Design review of a minibinder against HDDC2

The target was the 5'-deoxynucleotidase HDDC2.

Target sequence: MMYVFLMHVISLRCIKLALVHDMAECIVGDIAPADNISKEEKHRQEKDAMKHLSSLLPDDMKKEVYELWEEYEHQASAEAKFVKELDQCEMILQALEYEELEKRPGRLQDFYDSTAGKFKHPEIVQLVSAIYEERESNMASQGSSSQL

Starting binder sequence: MLRAIFRRLFFLLLLVALIFRRISAAGDDDDDDNDDDDRDSPAEAAELLRRIRRASRRRPRVPEEYLRRRFDRRNR

Structure prediction before any mutation:
Amino acid sequence: MMYVFLMHVISLRCIKLALVHDMAECIVGDIAPADNISKEEKHRQEKDAMKHLSSLLPDDMKKEVYELWEEYEHQASAEAKFVKELDQCEMILQALEYEELEKRPGRLQDFYDSTAGKFKHPEIVQLVSAIYEERESNMASQGSSSQL
Amino acid sequence: MLRAIFRRLFFLLLLVALIFRRISAAGDDDDDDNDDDDRDSPAEAAELLRRIRRASRRRPRVPEEYLRRRFDRRNR
Repeated sequence: MMYVFLMHVISLRCIKLALVHDMAECIVGDIAPADNISKEEKHRQEKDAMKHLSSLLPDDMKKEVYELWEEYEHQASAEAKFVKELDQCEMILQALEYEELEKRPGRLQDFYDSTAGKFKHPEIVQLVSAIYEERESNMASQGSSSQL
Repeated sequence: MLRAIFRRLFFLLLLVALIFRRISAAGDDDDDDNDDDDRDSPAEAAELLRRIRRASRRRPRVPEEYLRRRFDRRNR
């Protein structure tokens, strides 16, 4: 019984972390879409966006939202690390979708290379393994077609 | 831009909720043993992936350039 209650609390924290992080990134993307922004400038813009967003909230929600954003940015908890792993899992899933749509398996290998070894949570590893298996099947089918 | 933002948030929320639903179900023994066969981790992960991919295909895709930009921003 205690495991079910703790899992619901942890699940809610992960959802909050994902929402807060994605909101800040979306705001910065609208304000400064250029690719030549330094890491320090990107962090400063995200921080300013979060200060503005939280100022629209009641005081108790303002504190919670900003603290969640900082927790994610610093990777300060198991929940923040899980959300980052899930975000990277979603990114390689979209890469798989583009490879299949364009019938060019293997084209986006750098997405997979960049995230290799970064998946540690057992549930995410299983999703990632399923993505890899489908991708390997796609690449094997393409290789078989072109062997002649 | 706003459509791409909503798509990413919705997809991420679905992934998180479905993953935590599996975690909650694994800790819940009040369901009988017959449900455990449908919830085995490798088969459940593959089925969840198929459902997410089917839902994702019904929605407009962001251009690959936006996926590339997101990749660069998040992996820095």

All structures and binding effects here are computed predictions, not measurements.

Trial 1. Methionine went in place of the binder's last residue, Arg76, which had rested against target Lys39. With this change, the binder was predicted to rank alongside the starting design, which was retained. Met76 lay against target Ile37 and Lys42, apparently an even trade.

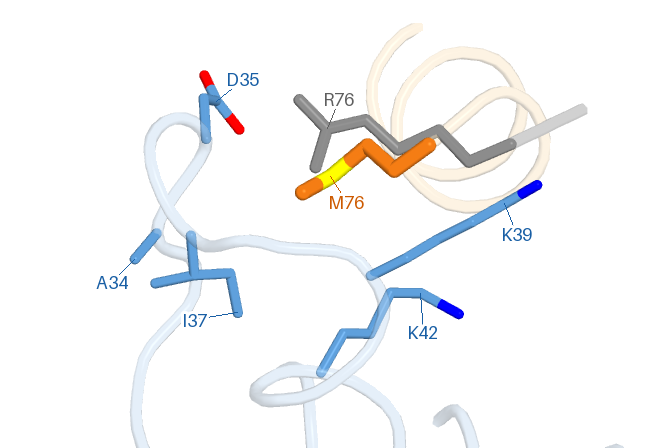
Methionine in place of Arg76 near target Ile37, Lys39 and Lys42, with the old side chain gray, the new one orange and target residues blue. In every panel, a dashed line is a polar contact in that particular model; the text counts only contacts that most of the models share.

Trial 2. Glutamine went in place of Phe11 in helix 1, and arginine in place of Ser56 in helix 2. Phe11 had touched target Glu90 and Leu93, while Ser56 had no lasting contact. The computed outcome was strongly positive for binding, and both changes were kept. Gln11 stayed against Glu90, and Arg56 met Leu93 and formed salt bridges with target Glu90 and Glu97. Both plausibly suited this acidic patch, though their shares could not be separated.

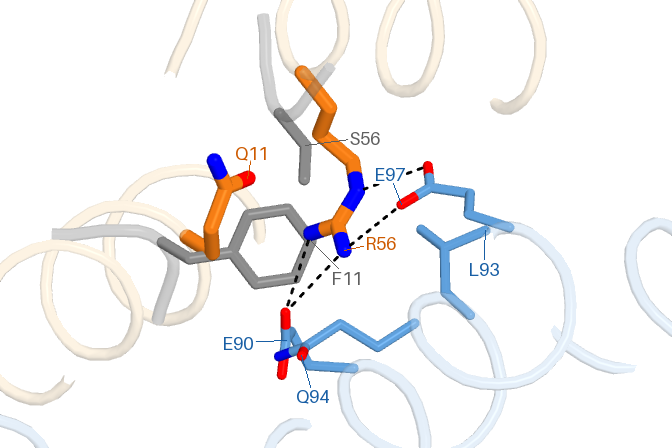
Glutamine in place of Phe11 and arginine in place of Ser56, near target Glu90, Leu93 and Glu97.

Trial 3. Isoleucine went in place of Leu9, which had touched target Leu19 and Asp22 from helix 1, and asparagine in place of Arg56, the partner of target Glu90 and Glu97. The pair weakened predicted binding and was dropped. Ile9 kept the same neighbors, but the short, neutral Asn56 lost both salt bridges, the likelier cause.

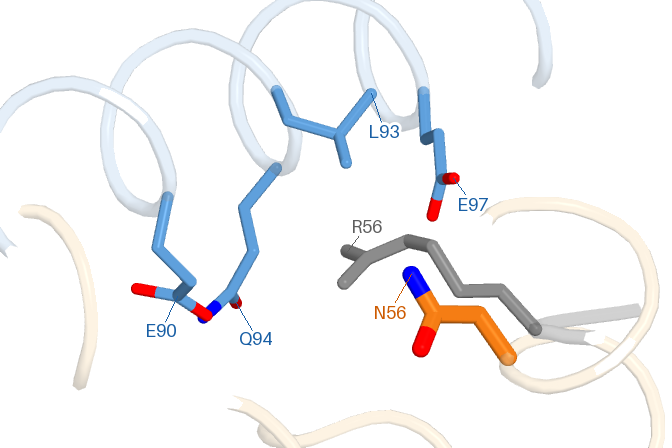
Asparagine in place of Arg56, near target Glu90, Leu93 and Glu97.

Trial 4. Methionine went in place of Leu15, which had sat in helix 1 against target Leu86 and Glu90. The binder was predicted to rank level with the best design so far, and leucine stayed. Met15 kept both contacts and added target Leu93, perhaps offset by losses elsewhere.

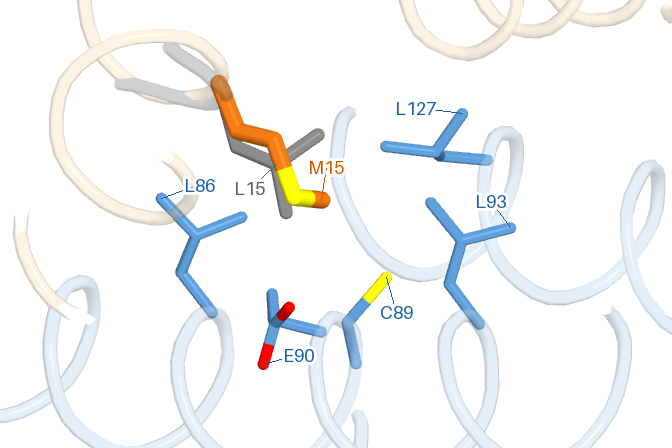
Methionine in place of Leu15, near target Leu86, Glu90 and Leu93.

Trial 5. Leucine went in place of Gln11, which had lain against target Glu90. The computed effect on binding was strongly negative, so glutamine stayed. Leu11 only grazed Glu90, and binder Arg53 lost its salt bridge to target Glu97. A hydrophobic side chain probably suited these charged surroundings less than a polar amide did.

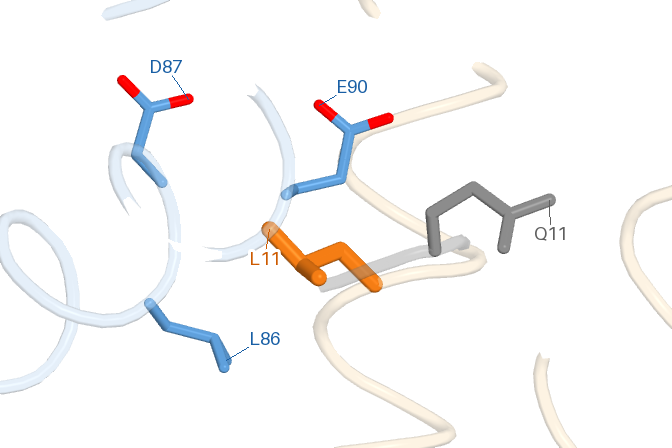
Leucine in place of Gln11 near target Leu86, Asp87 and Glu90, with the old binder overlaid on the new pose.

Trial 6. Serine went in place of Glu64 in helix 3. The glutamate had touched target Tyr98, made a backbone hydrogen bond to it, and paired with target Arg107, despite the like charge of target Glu102 nearby. The change made modeled binding worse and was discarded. Ser64 still touched Tyr98 and hydrogen-bonded to Glu102, but relieving the repulsion apparently did not repay the lost salt bridge and backbone bond.

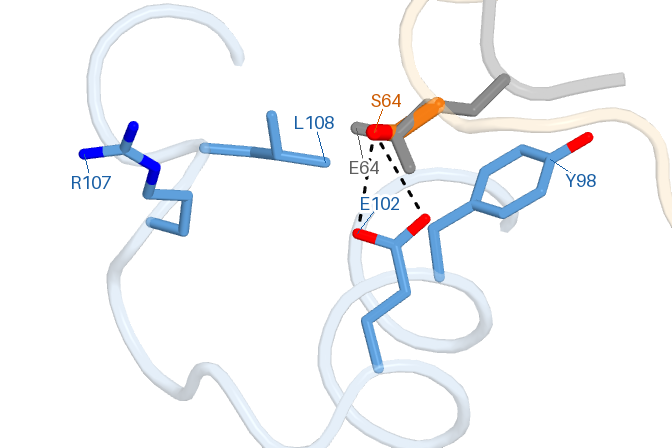
Serine in place of Glu64, near target Tyr98, Glu102 and Arg107.

Trial 7. Histidine went in place of Arg53 in helix 2, which had touched target Leu93 and formed salt bridges with target Glu97, Glu100 and Glu134. In prediction, the binder ranked far below the best design so far, and arginine stayed. His53 merely brushed target Leu93, Leu96 and Glu97. Shorter and mostly uncharged, it probably could not engage the acidic cluster.

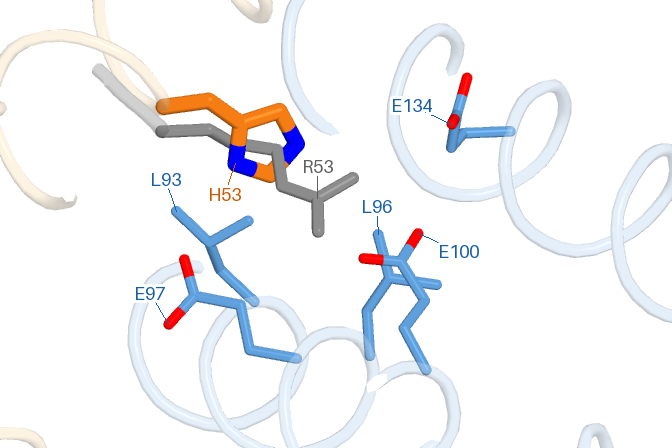
Histidine in place of Arg53, near target Glu97, Glu100 and Glu134.

Trial 8. Helix 1 received lysine in place of Arg8 and alanine in place of Leu15. Arg8 had paired with target Asp22, Asp87 and Glu90, and Leu15 had touched target Leu86 and Glu90. The computed outcome was sharply negative for binding, and neither was kept. Lys8 lay against target Cys26 without those salt bridges, while Ala15 lost Leu86. Either loss could have been responsible.

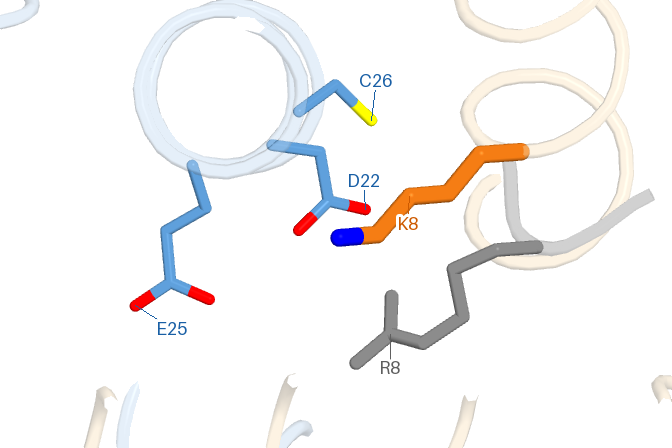
Lysine in place of Arg8 near target Asp22, Glu25 and Cys26, with the old binder overlaid on the new pose.

Trial 9. Alanine went in place of Asp28, a loop residue skimming target Val4, and phenylalanine in place of Arg68, which had paired with target Asp110 and touched target Phe111 from helix 3. Predicted binding was about the same, and neither was adopted. Ala28 made no stable contact. Phe68 lay against target Leu108 and Phe111, possibly making up for the salt bridge with hydrophobic contact.

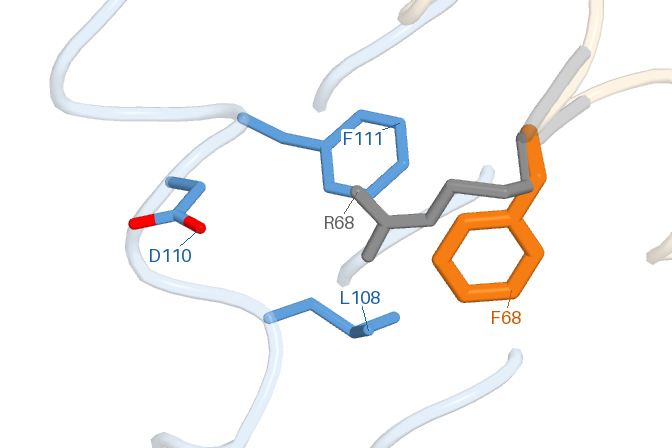
Phenylalanine in place of Arg68, near target Leu108, Asp110 and Phe111.

Trial 10. Methionine went in place of Leu49 in helix 2, and threonine in place of Glu64. Leu49 had nestled among target Leu93, Leu127, Ala130, Ile131 and Glu134, while Glu64 had held target Tyr98 and Arg107. The binder was predicted to fall far below the best design so far, and both changes were dropped. Met49 lost only Glu134, and Thr64 traded its partners for target Glu102 and Leu108. The missing Arg107 salt bridge echoed trial 6, but methionine may also have disturbed the packing.

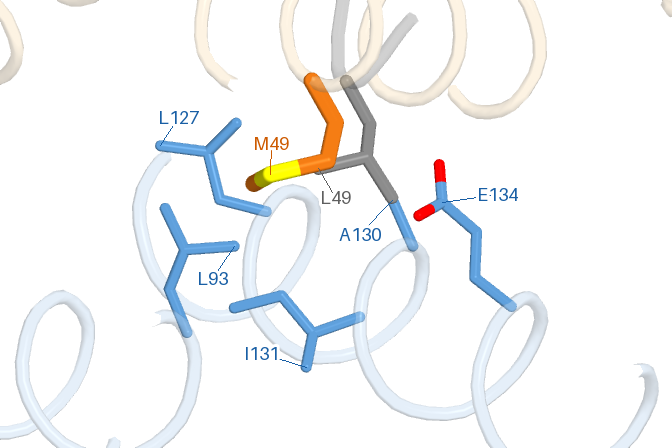
Methionine in place of Leu49, near target Leu93, Leu127 and Ile131.

Trial 11. Isoleucine went in place of Val62, a loop residue that had touched target Gln94 and made a backbone hydrogen bond to target Tyr98. The computed result was negative for binding, so valine stayed. Ile62 kept both interactions, leaving the decline unexplained.

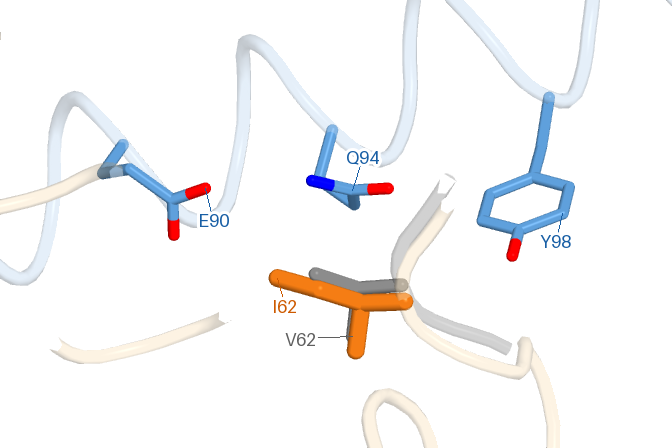
Isoleucine in place of Val62, near target Gln94 and Tyr98.

Trial 12. Leucine went in place of Arg73 in helix 3, which had met target Lys42 through packing and a backbone hydrogen bond. The change made little difference to expected binding and was set aside. Leu73 kept only the packing, suggesting that the bond mattered little.

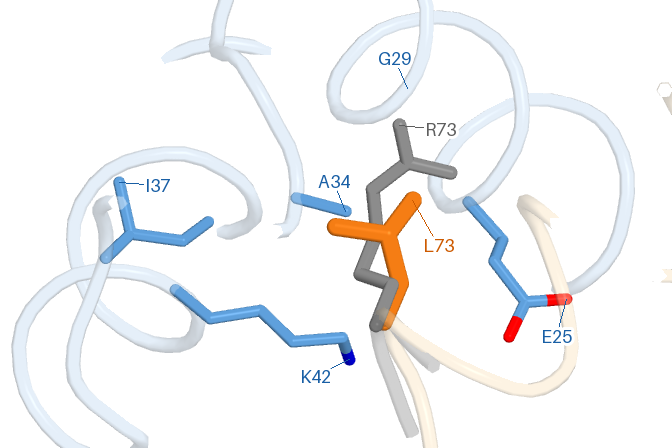
Leucine in place of Arg73, near target Glu25, Gly29 and Lys42.

Trial 13. Methionine went in place of Ile5, which had touched target Cys26 from early in helix 1. The binder was predicted to rank above the best design so far, and the change was carried forward. Met5 also touched Cys26, while binder Arg73 shifted from target Lys42 to Gly29. The flexible side chain may have fitted better, but the contacts gave no clear reason.

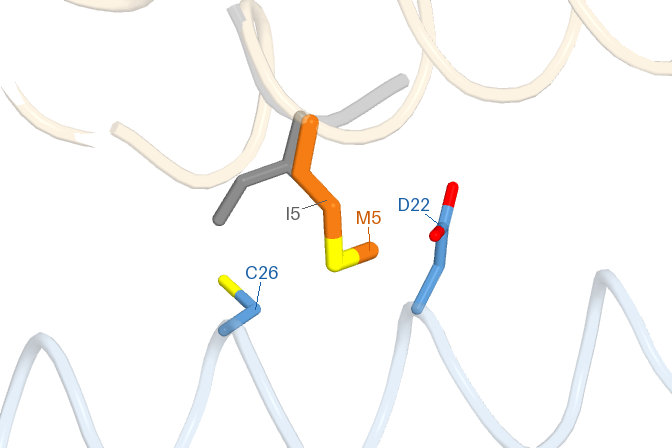
Methionine in place of Ile5, near target Asp22 and Cys26.

Trial 14. Leucine went in place of Phe20 in helix 1, which had contacted target Met7, Ile10, Ser11, Cys14 and Phe82. The computed outcome was positive for binding, and leucine was kept. Leu20 retained all but Ile10, while binder Leu15 gained target Cys89 and binder Ile23 gained target Phe82 and His121. The smaller side chain probably let the helix settle more snugly.

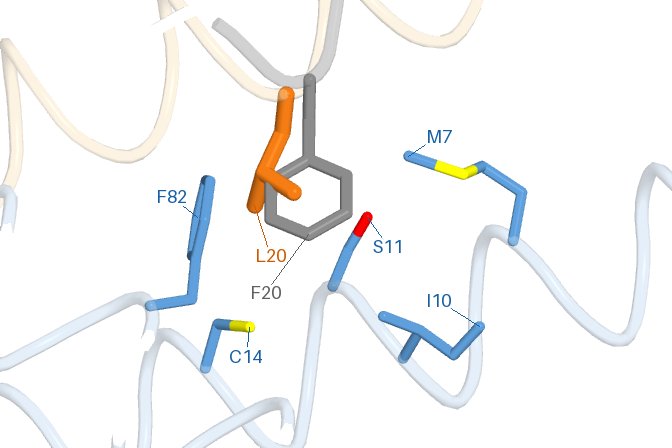
Leucine in place of Phe20, near target Met7, Cys14 and Phe82.

Trial 15. Methionine went in place of Arg68, the neighbor of target Asp110 and Phe111. This left predicted binding essentially unchanged, and arginine stayed. Met68 kept only the Phe111 contact, which together with trial 9 suggested that the salt bridge was dispensable.

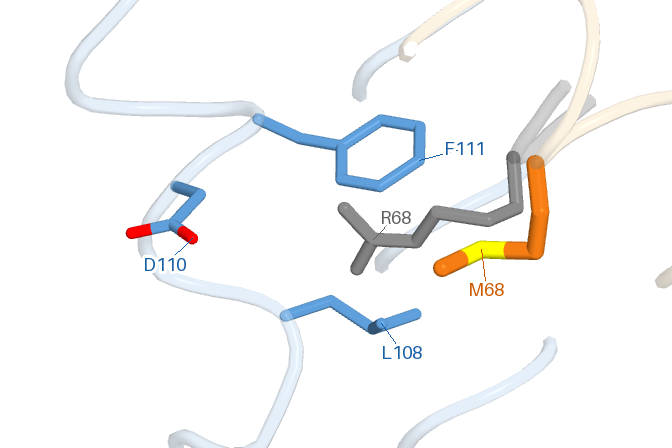
Methionine in place of Arg68, near target Asp110 and Phe111.

Trial 16. Proline went in place of Val62, in the loop beside target Gln94 and Tyr98. The modeled binder ranked alongside the best design so far, and valine remained. Pro62 preserved both the packing and the backbone hydrogen bond. Given the isoleucine result, this position may prefer compact residues.

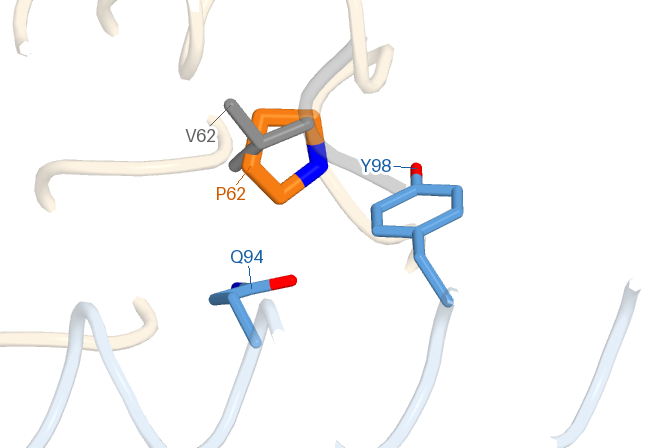
Proline in place of Val62, near target Gln94 and Tyr98.

Trial 17. Arginine went in place of Ala46, which had scarcely reached target Ala130 from helix 2. The computed outcome was flat for binding, and alanine stayed. Arg46 formed a salt bridge with target Glu133, perhaps too exposed to water to add much.

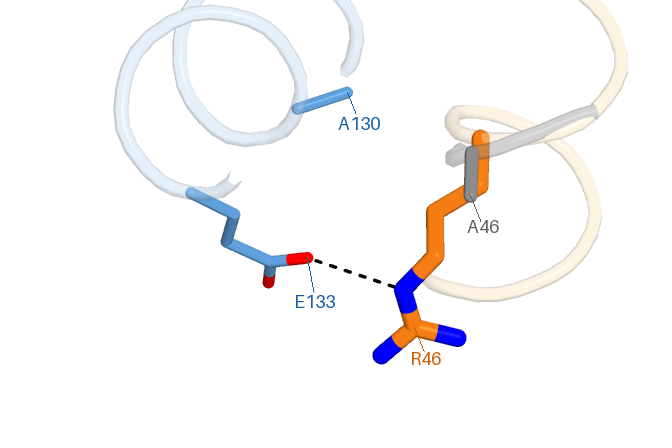
Arginine in place of Ala46, near target Ala130 and Glu133.

Trial 18. Arginine went in place of Gln11, which had rested on target Glu90. The change made predicted binding far worse and was rejected. Arg11 touched target Leu93 and paired with target Glu90 and Glu97. Meanwhile, binder Arg8 lost its Glu90 salt bridge and its hydrogen bond to the backbone of target Asp87, gaining target Asp22 and Glu25. The new arginine probably competed for acids that were already well served.

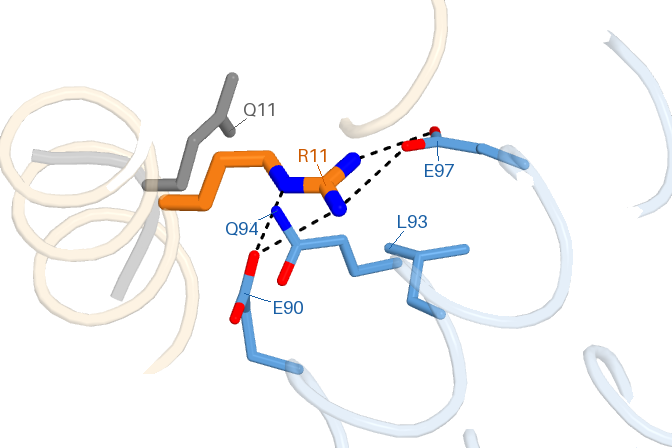
Arginine in place of Gln11, near target Glu90, Leu93 and Glu97.

The best design overall came from trial 14 and was predicted to bind far better than the start, with a confidently modeled interface. It carried four new residues: Met5, Gln11, Leu20 and Arg56.

Final binder sequence: MLRAMFRRLFQLLLLVALILRRISAAGDDDDDDNDDDDRDSPAEAAELLRRIRRARRRRPRVPEEYLRRRFDRRNR

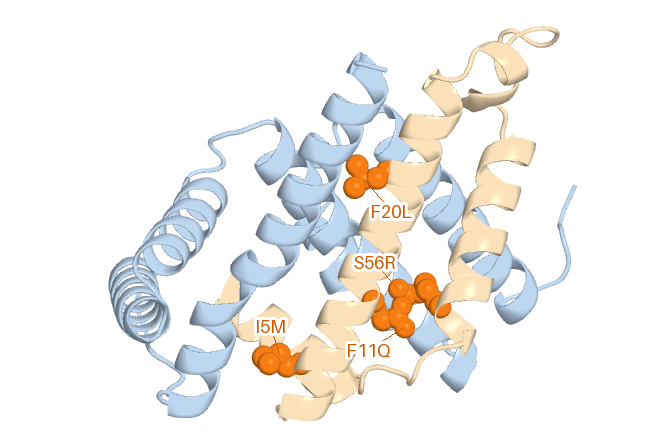
The final complex, with the target pale blue, the binder pale orange and the side chains that differ from the start as orange spheres.

The predictions favor arginines at binder positions 8, 53 and 56, facing target Asp87, Glu90, Glu97, Glu100 and Glu134. The evidence was cleanest for Arg53, since the other two were changed only in pairs. Among these charges, binder position 11 did best with neutral, polar glutamine. Binder position 64 did best with glutamate, opposite target Arg107.

The predictions also favor moderately sized hydrophobic side chains around those charges: binder Met5 on target Cys26, and leucine rather than phenylalanine at binder position 20, by target Met7, Cys14 and Phe82. Leucine or methionine served at binder position 15 against target Leu86, and leucine remains the safer choice at binder position 49 against target Leu127 and Ile131. Binder positions 46, 68, 73 and 76 tolerated the changes tried, without gain. On the binder, the models argue against shortening the central arginines, removing the acid at 64, placing isoleucine at 62, or placing leucine or arginine at 11, even when new salt bridges result.